User: The target is translation elongation factor-like protein from Candidatus Niyogibacteria.

Target sequence: MAKDKPLGKVSHYFDKAMVAVIKLDGGLKVGDEVKFVKGEEEFSQTIDSMQIEHESIKSAKKGQETAVKVNQPAREGTLVYKA

Starting antibody Fv, numbered sequentially along each chain: VH: EVKLVESGEGLVKPGGSLKLSCAASGFTFDLYGMSWVRQTPEKRLDWVAYIRSDGSKKYYADTVKGRFTISRDNARNTLYLQMSSLKSEDTAMYYCTRGSQASWLYGLEVWGTGTTVTVSS VL: DIVMTQSQKFMSTSVGDRVSVTCKASQNIGLYLAWYQQKSGQSPKVVIYSADYRHSGVPDRFTGSGSGTDFTLTISNVQSEDLAEYFCHQLYNYRGTFGGGTKLEIK

Backbone model:
Amino acid sequence: MAKDKPLGKVSHYFDKAMVAVIKLDGGLKVGDEVKFVKGEEEFSQTIDSMQIEHESIKSAKKGQETAVKVNQPAREGTLVYKA
Amino acid sequence: EVKLVESGEGLVKPGGSLKLSCAASGFTFDLYGMSWVRQTPEKRLDWVAYIRSDGSKKYYADTVKGRFTISRDNARNTLYLQMSSLKSEDTAMYYCTRGSQASWLYGLEVWGTGTTVTVSS
Amino acid sequence: DIVMTQSQKFMSTSVGDRVSVTCKASQNIGLYLAWYQQKSGQSPKVVIYSADYRHSGVPDRFTGSGSGTDFTLTISNVQSEDLAEYFCHQLYNYRGTFGGGTKLEIK
């Protein structure tokens, strides 16, 4: 399990909606497996949906912020890695 | 610093035309959808129009549909509002606004300083 | 359009008091509600988003609550600088409508 450069970082987490906003440093697509890491806490999931401007998208690129539904809390500062 | 600065203020007669501009700086303009919101002399805030970050979709309030055109030039970091067939009820302070690129849950995080349109006979 | 109603147009209070500004939506808008503060001569500024999250730099005496159709902005320990007009705003759809505003006066 390599911890190279993160794919992105969670900039905000809406806990009632379980939606993480990720500022991307690399590409991300629906269907990708990713790992969320903050301190000792980590979990993996497949990205099932992504949104920009309240609209579903299939892929996002470096520099974009995308809203992603998460299965577990991914609070601000959580790093995102490609699995 | 993130900034939005409107220009194009004017006094026009009913039926006239006016074009507003909004210069954006301090952020990557083509990543954000943009809106025009106006404030009437009675201080009511009315949403006017929205344009997606890439310009692919445009939305208008019913009260301006067919008379106003929102547009953007991403190479020049500029948002526009072309107004025609102006009516006295279009008199307002017009604000350029930006929300979050990811989700509308954030609201309108950045507002310009506003520019005044007065429609008077 | 989704109608946003702020039934209180004016409110008067004193420094140190607690006030609540209400906003009602004509249909369920979930959590897609923001509150704006506008001081005289200035542009509106977002203070609360997603019904109950404070925007960066907003004092913790500002609290948002509610979901669905009924929303409240509460200002505890009111300060003189809170003199402003407060607007709610739905972002459930592109047509984002605003409440009529509530002007808070500080005695």
């Amino acid at each position: 399990m390599a911890k190279d450069k993160p794919l992105g970082k969670v900039s905000h987490y809406f806990d009632k909606a379980m939606v993480a906003v990720i500022k991307l440093d690399g590409g991300l697509k629906v269907g990708d497996e990713v790992k969320f890491v903050k301190g000792e806490e980590e979990f993996s999931q497949t990205i099932d949906s992504m949104q920009i401007e309240h609209e579903s998208i299939k892929s996002a690129k470096k520099g974009q912020e995308t809203a992603v539904k998460v299965n577990q809390p991914a609070r601000e500062g959580t790093l995102v890695y490609k699995a | 610093e993130v900034k939005l600065v409107e220009s194009g203020e004017g006094l026009v007669k009913p039926g006239g035309s006016l074009k507003l501009s909004c210069a954006a700086s301090g952020f990557t303009f083509d990543l954000y959808g943009m809106s025009w919101v106006r404030q009437t002399p009675e201080k009511r805030l009315d949403w006017v129009a929205y344009i997606r970050s890439d310009g692919s979709k445009k939305y208008y309030a019913d009260t301006v549909k067919g008379r106003f055109t929102i547009s953007r030039d991403n190479a020049r970091n500029t948002l526009y509002l072309q107004m025609s067939s102006l009516k006295s009820e279009d008199t307002a302070m017009y604000y350029c606004t930006r929300g979050s690129q990811a989700s509308w849950l954030y609201g309108l995080e950045v507002w310009g300083t506003g520019t005044t349109v007065t429609v008077s006979s | 359009d989704i109608v946003m109603t702020q039934s209180q147009k004016f409110m008067s209070t004193s420094v140190g008091d607690r006030v609540s500004v209400t906003c009602k939506a004509s249909q369920n808008i979930g959590l897609y509600l923001a509150w704006y503060q506008q001081k005289s001569g200035q542009s509106p500024k977002v203070v609360i988003y997603s019904a109950d999250y404070r925007h960066s730099g907003v004092p913790d005496r500002f609290t948002g609550s509610g979901s669905g159709t009924d929303f409240t902005l509460t200002i505890s320990n009111v300060q003189s600088e809170d003199l402003a007009e407060y607007f709610c705003h739905q972002l459930y759809n592109y047509r984002g409508t605003f409440g009529g505003g509530t002007k808070l006066e500080i005695k």

Expert: All structures and binding outcomes here are computational predictions, and none comes from an assay.

User: How does heavy Leu31His/Gln101Tyr alter the interaction with the target?

Expert: The predicted interaction is greatly diminished. Heavy Leu31 only grazes the target, but heavy Gln101 in CDR-H3 hydrogen-bonds to the backbone of target Glu53 and Glu65. A rigid ring may fit poorly there, though the variant cannot be placed reliably and either mutation could be responsible.

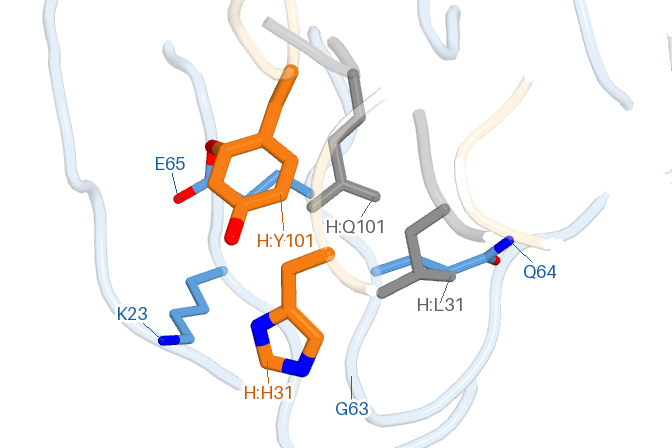
Heavy Leu31His/Gln101Tyr near target Gln64 and Glu65, with old side chains gray, new ones orange and target residues blue. Here and below, any dashes link polar atoms that lie close in one sampled model; the description keeps to bonds found in a majority of the models.

User: Is heavy Arg52Lys/Tyr106Phe a gain or a loss?

Expert: Seemingly a wash in predicted binding, so the starting design remains the incumbent. Heavy Lys52 keeps the salt bridge to target Glu55 but drops arginine's contacts with Glu53, which light Tyr94 now reaches. Heavy Phe106 still covers target His12, Phe14 and Val21, suggesting the hydroxyl is dispensable.

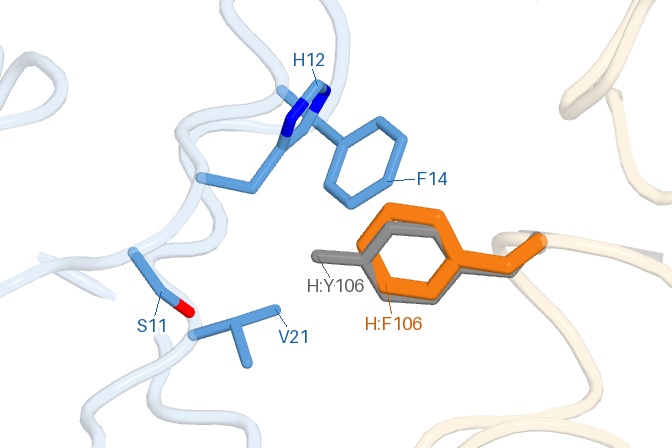
Heavy Tyr106Phe beside target His12, Phe14 and Val21.

User: Is binding likely to be reinforced by heavy Trp104Pro with light Asp52Ser?

Expert: No, it is predicted to be undermined. The mutations remove a large ring lying against target Glu53 and His54, and a salt bridge to target Lys16. Either loss could matter, and the new contacts are uncertain.

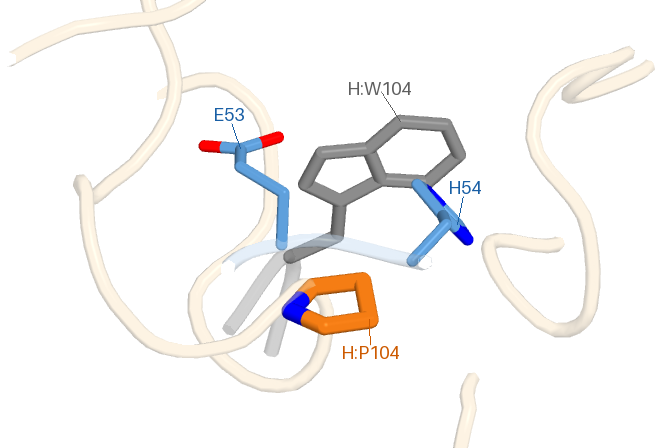
Heavy Trp104Pro beside target Glu53 and His54.

User: If built, would heavy Ser100Ile/Leu105Ala beat the incumbent?

Expert: Probably not; it is expected to fall far short. Heavy Leu105 rests against target Phe14, while heavy Ser100 just brushes Glu65. Alanine may give up hydrophobic contact and isoleucine may crowd the loop, but no dependable pose emerges.

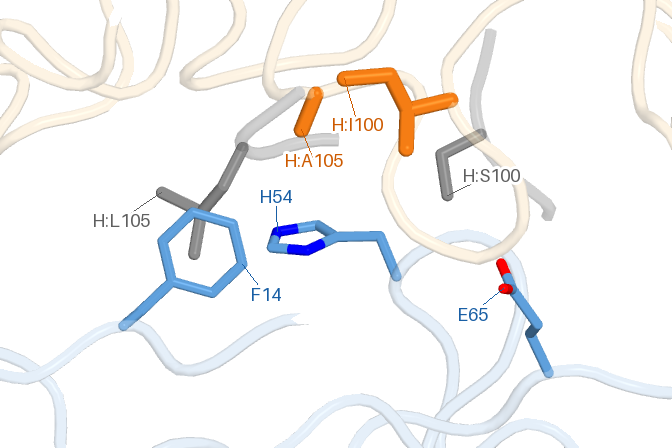
Heavy Ser100Ile/Leu105Ala, laid onto the earlier design's pose, near target Phe14, His54 and Glu65.

User: What does heavy Ser53Tyr/Gln101Leu do to the interaction?

Expert: It diminishes it in the prediction. Heavy Ser53 in CDR-H2 hydrogen-bonds to target Glu53 through both backbone and side chain, and tyrosine may be too long for that. Leucine lacks the amide with which heavy Gln101 can bond to target Glu65. The variant's pose is unresolved.

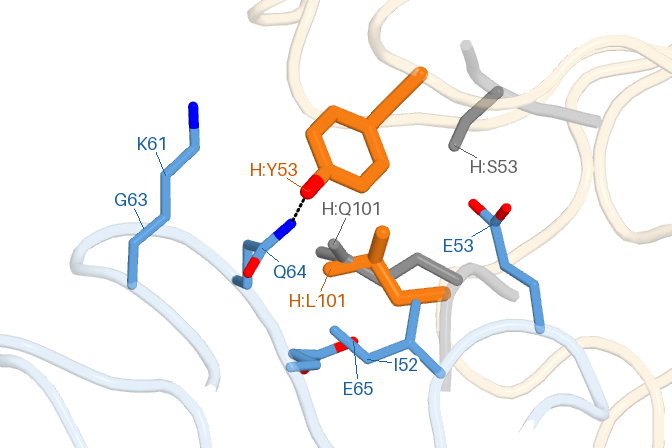
Heavy Ser53Tyr/Gln101Leu near target Glu53, Gln64 and Glu65.

User: Gain or loss for heavy Leu105Phe with light Asp52Asn?

Expert: A large predicted loss, with no settled binding geometry. Asparagine removes the charge that pairs with target Lys16, and phenylalanine may not fit where leucine meets target Phe14. Their separate effects are unknown.

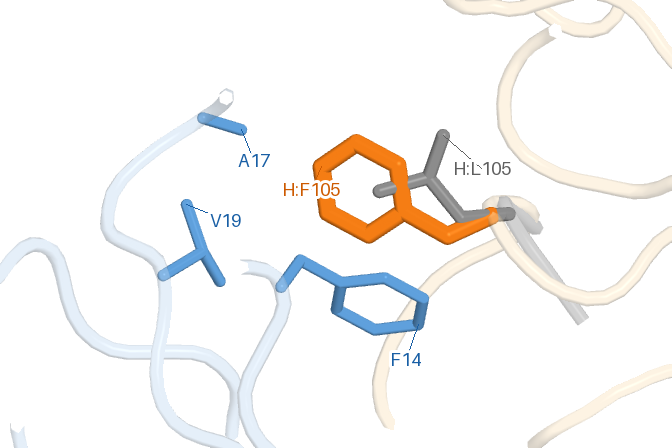
Heavy Leu105Phe beside target Phe14, Ala17 and Val19.

User: Is heavy Tyr106Lys with light Tyr49Phe likely to strengthen binding?

Expert: No, it is expected to weaken it severely. Both tyrosines lie against target His12 and Phe14. Lysine would bring charge into a largely nonpolar patch, and light Phe49, in the framework, loses the hydroxyl that bonds to target His12. These are inferences, since the variant has no trustworthy pose.

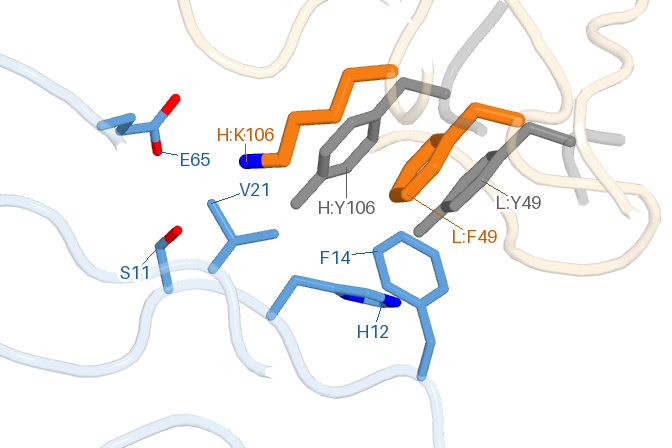
Heavy Tyr106Lys and light Tyr49Phe around target His12, Phe14 and Val21.

User: Would light Tyr49Phe/Tyr53Phe outdo the incumbent?

Expert: Probably not; its predicted binding falls short. The rings remain, but the hydroxyls that can bond to target His12 and Asp15 are gone. Although the new pose is uncertain, this suggests that at least one hydroxyl matters.

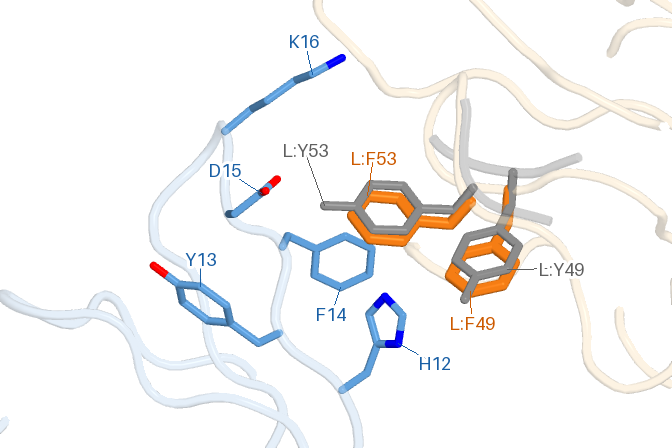
Light Tyr49Phe/Tyr53Phe beside target His12, Phe14 and Asp15.

User: How does heavy Ala102Ser with light Ser50Val change the interaction?

Expert: The modelled interaction is much diminished. Heavy Ala102 nestles against target Val21, Glu65 and Thr66, and light Ser50 against Phe14. Both sites may be too snug for added atoms, but no reliable structure shows it.

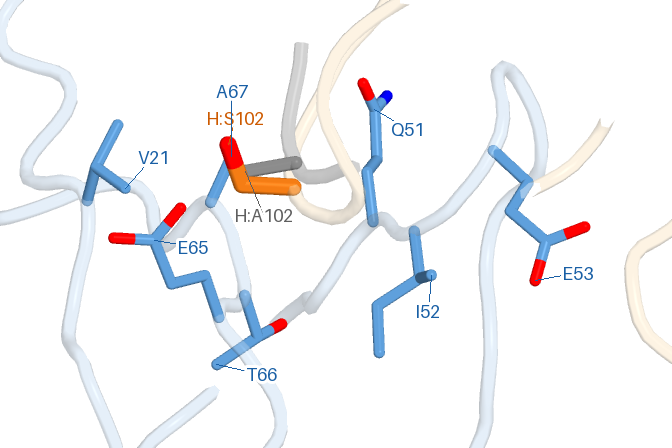
Heavy Ala102Ser among target Val21, Glu65, Thr66 and Ala67.

User: Is heavy Ser100Gly/Ser103Thr a gain or a loss?

Expert: A large predicted gain, and it becomes the incumbent. Heavy Ser103 only skims target Ala67, whereas threonine, with its extra methyl, sits against both Ala67 and Phe14. Heavy Gly100 has no lasting target contact but may let the loop settle.

Nearby, heavy Ala102 trades target Val21 for Ala67 and adds a backbone hydrogen bond with His54, while light Tyr53 gains one to the backbone of target Tyr13. The fit looks closer, though neither mutation can be credited alone.

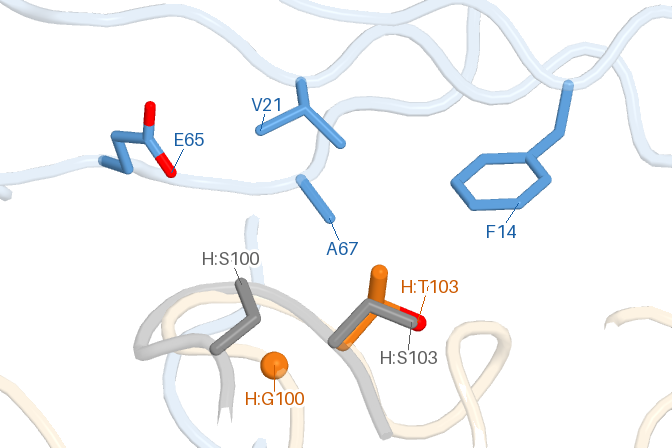
Heavy Ser100Gly/Ser103Thr near target Phe14, Glu65 and Ala67.

User: Is heavy Tyr50Gln with light Leu91Phe likely to reinforce binding?

Expert: No, the prediction is weaker than for the new incumbent. Heavy Gln50 loses tyrosine's hydrogen bond to target Glu53, perhaps for lack of reach, and light Phe91 finds no stable contact. Target His54 also swaps a hydrogen bond with the light Tyr92 backbone for one with heavy Trp104.

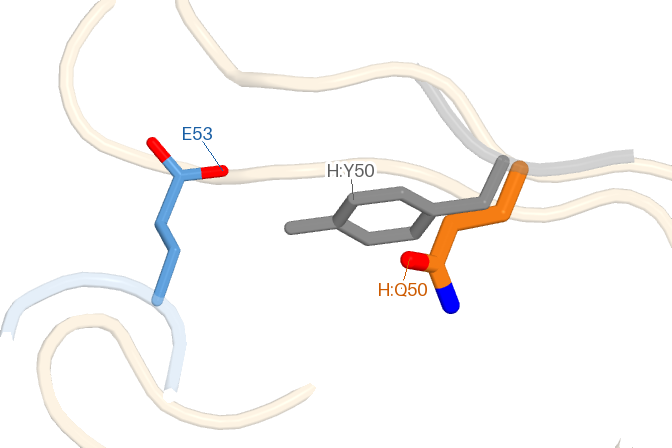
Heavy Tyr50Gln beside target Glu53.

User: Would heavy Gly33Lys/Arg52Asn beat the incumbent?

Expert: Probably not; it is predicted to trail badly. Heavy Arg52 now forms salt bridges with target Glu53 and Glu55, which neutral asparagine cannot do. Lysine at heavy 33 adds a charge near target Glu53 but may lack room where glycine sat. The resulting pose is unclear.

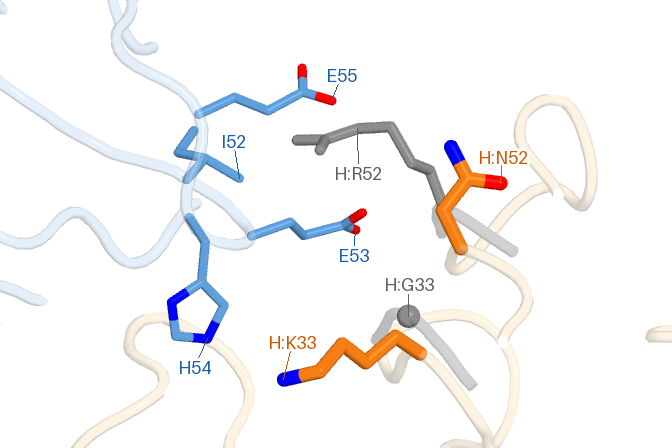
Heavy Gly33Lys/Arg52Asn near target Glu53 and Glu55.

User: How does heavy Ser53Thr/Tyr106Met alter the interaction?

Expert: The computed interaction is sharply diminished. Heavy Thr53 keeps serine's hydrogen bonds to target Glu53 and adds some packing. Heavy Met106 holds target His12 and Phe14 but loses Val21. Such modest changes do not explain so large a drop.

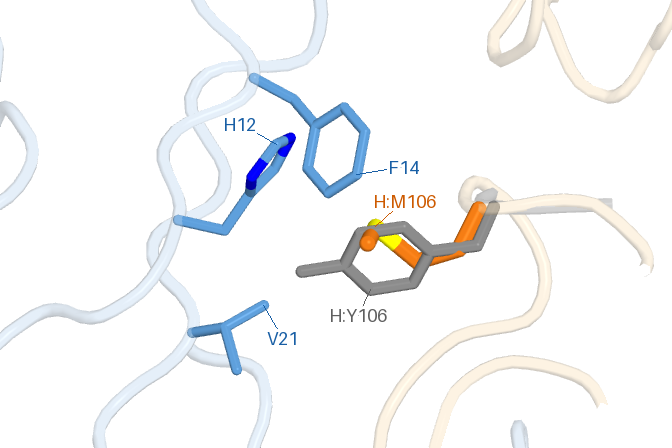
Heavy Tyr106Met beside target His12, Phe14 and Val21.

User: Gain or loss for heavy Arg52Lys/Tyr106His?

Expert: Seemingly neither in the prediction, so the incumbent stays. Heavy Lys52 keeps the salt bridge to target Glu55 while giving up Glu53. Heavy His106, like methionine, touches target His12 and Phe14 but misses Val21. That contact therefore seems dispensable, and a flat ring may matter more.

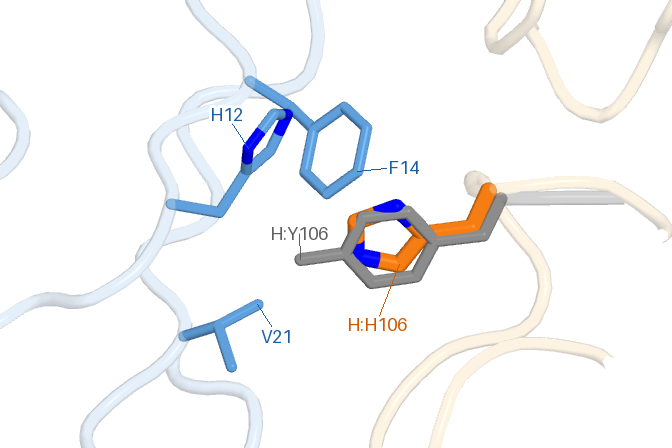
Heavy Tyr106His beside target His12, Phe14 and Val21.

User: Is heavy Leu31Trp/Ser53Thr likely to reinforce the interaction?

Expert: No, it is expected to undermine it badly, leaving no credible pose. Tryptophan adds bulk where heavy Leu31 only grazes target Glu53 and Gly63. Both variants with heavy Thr53 fare very poorly, which casts suspicion on branching beside target Glu53, though each carries another mutation.

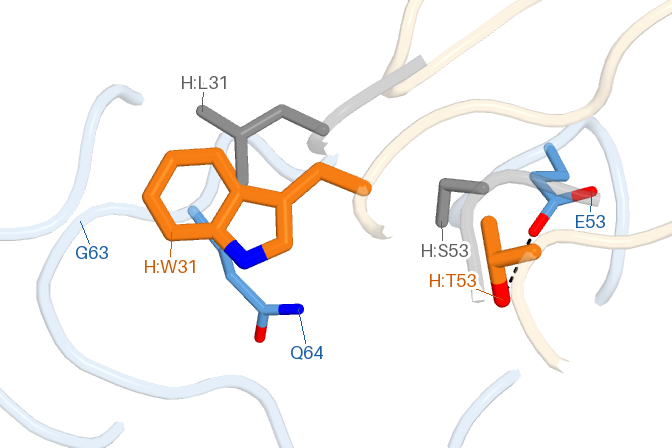
Heavy Leu31Trp/Ser53Thr near target Glu53, Gly63 and Gln64.

User: If built, would heavy Ala102Val/Trp104Asn surpass the incumbent?

Expert: Probably not; modelled binding falls far short. The backbone of heavy Ala102 bonds to target Glu53 and His54, and valine may push it away. Asparagine also gives up tryptophan's broad face against target His54. The structure is too uncertain to confirm either explanation.

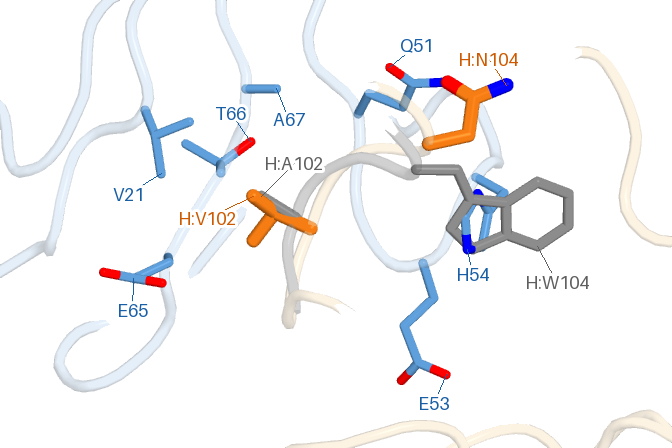
Heavy Ala102Val/Trp104Asn near target Glu53, His54 and Ala67.

User: What does heavy Trp104Pro/Tyr106Gly do to the interaction?

Expert: It greatly diminishes predicted binding, and the variant cannot be positioned with confidence. CDR-H3 loses its aromatic cover of target His54 and of the His12, Phe14 and Val21 patch. Proline and glycine may also reshape the loop.

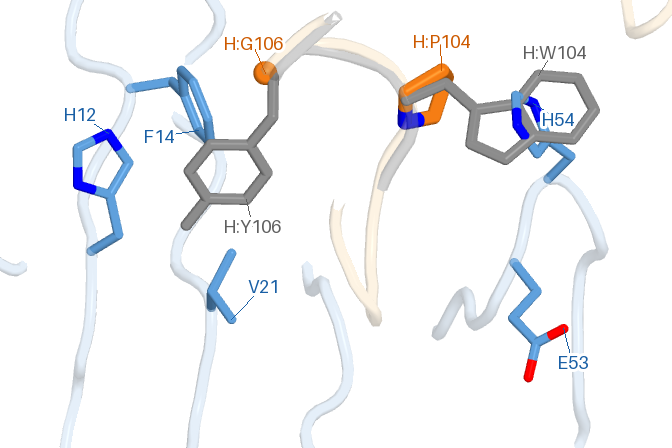
Heavy Trp104Pro/Tyr106Gly near target His12, Phe14 and His54.

User: Is heavy Glu109Gln with light Tyr94Ile a gain or a loss?

Expert: A predicted gain, making it the incumbent. Neither position, in CDR-H3 and CDR-L3 respectively, holds a steady target contact before or after, so contacts do not explain it. Removing a negative charge might suit this glutamate-rich site, or the loops might be better supported.

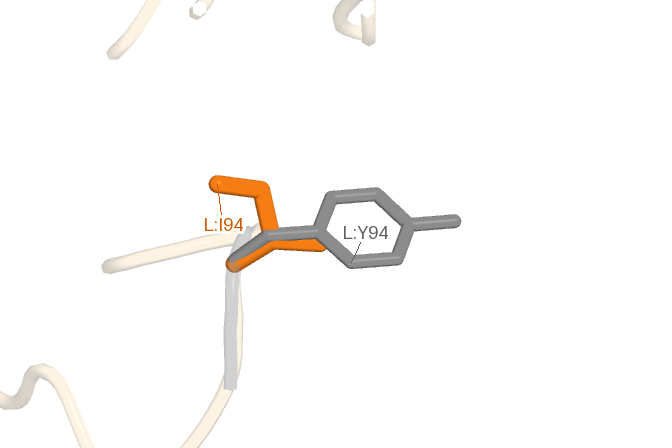
Light Tyr94Ile, with no target residue close enough to draw.

User: Which design is best overall?

Expert: The one carrying heavy Ser100Gly/Ser103Thr/Glu109Gln and light Tyr94Ile. It is predicted to bind far better than the start, with a confidently modelled interface.

Final sequence: VH: EVKLVESGEGLVKPGGSLKLSCAASGFTFDLYGMSWVRQTPEKRLDWVAYIRSDGSKKYYADTVKGRFTISRDNARNTLYLQMSSLKSEDTAMYYCTRGGQATWLYGLQVWGTGTTVTVSS VL: DIVMTQSQKFMSTSVGDRVSVTCKASQNIGLYLAWYQQKSGQSPKVVIYSADYRHSGVPDRFTGSGSGTDFTLTISNVQSEDLAEYFCHQLYNIRGTFGGGTKLEIK

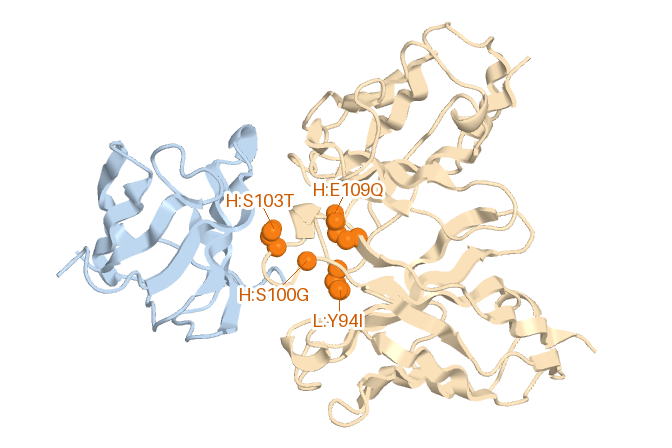
The final complex, with target pale blue, binder pale orange and side chains that differ from the start as orange spheres.

User: What does this target want from a binder?

Expert: Around target Glu53 and Glu55, the predictions favor hydrogen bonding from heavy Tyr50 and Ser53, plus arginine or lysine at heavy 52. Heavy Gln101 and a small Ala102 hold CDR-H3 against the target backbone, while heavy Trp104 covers target His54.

Around target Phe14, they favor heavy Thr103, paired with Gly100, along with heavy Leu105 and a ring at heavy 106, whether tyrosine, phenylalanine or histidine. Light Tyr49 and Tyr53 supply rings and hydroxyls, light Ser50 stays small, and light Asp52 pairs with target Lys16. Away from direct contact, they favor heavy Gln109 together with light Ile94.

They disfavor enlarging the small residues at heavy 33, 53 and 102, stripping the CDR-H3 rings, and removing the salt-bridging charges or light-chain hydroxyls. Because every step pairs mutations, these preferences for individual positions remain inferences.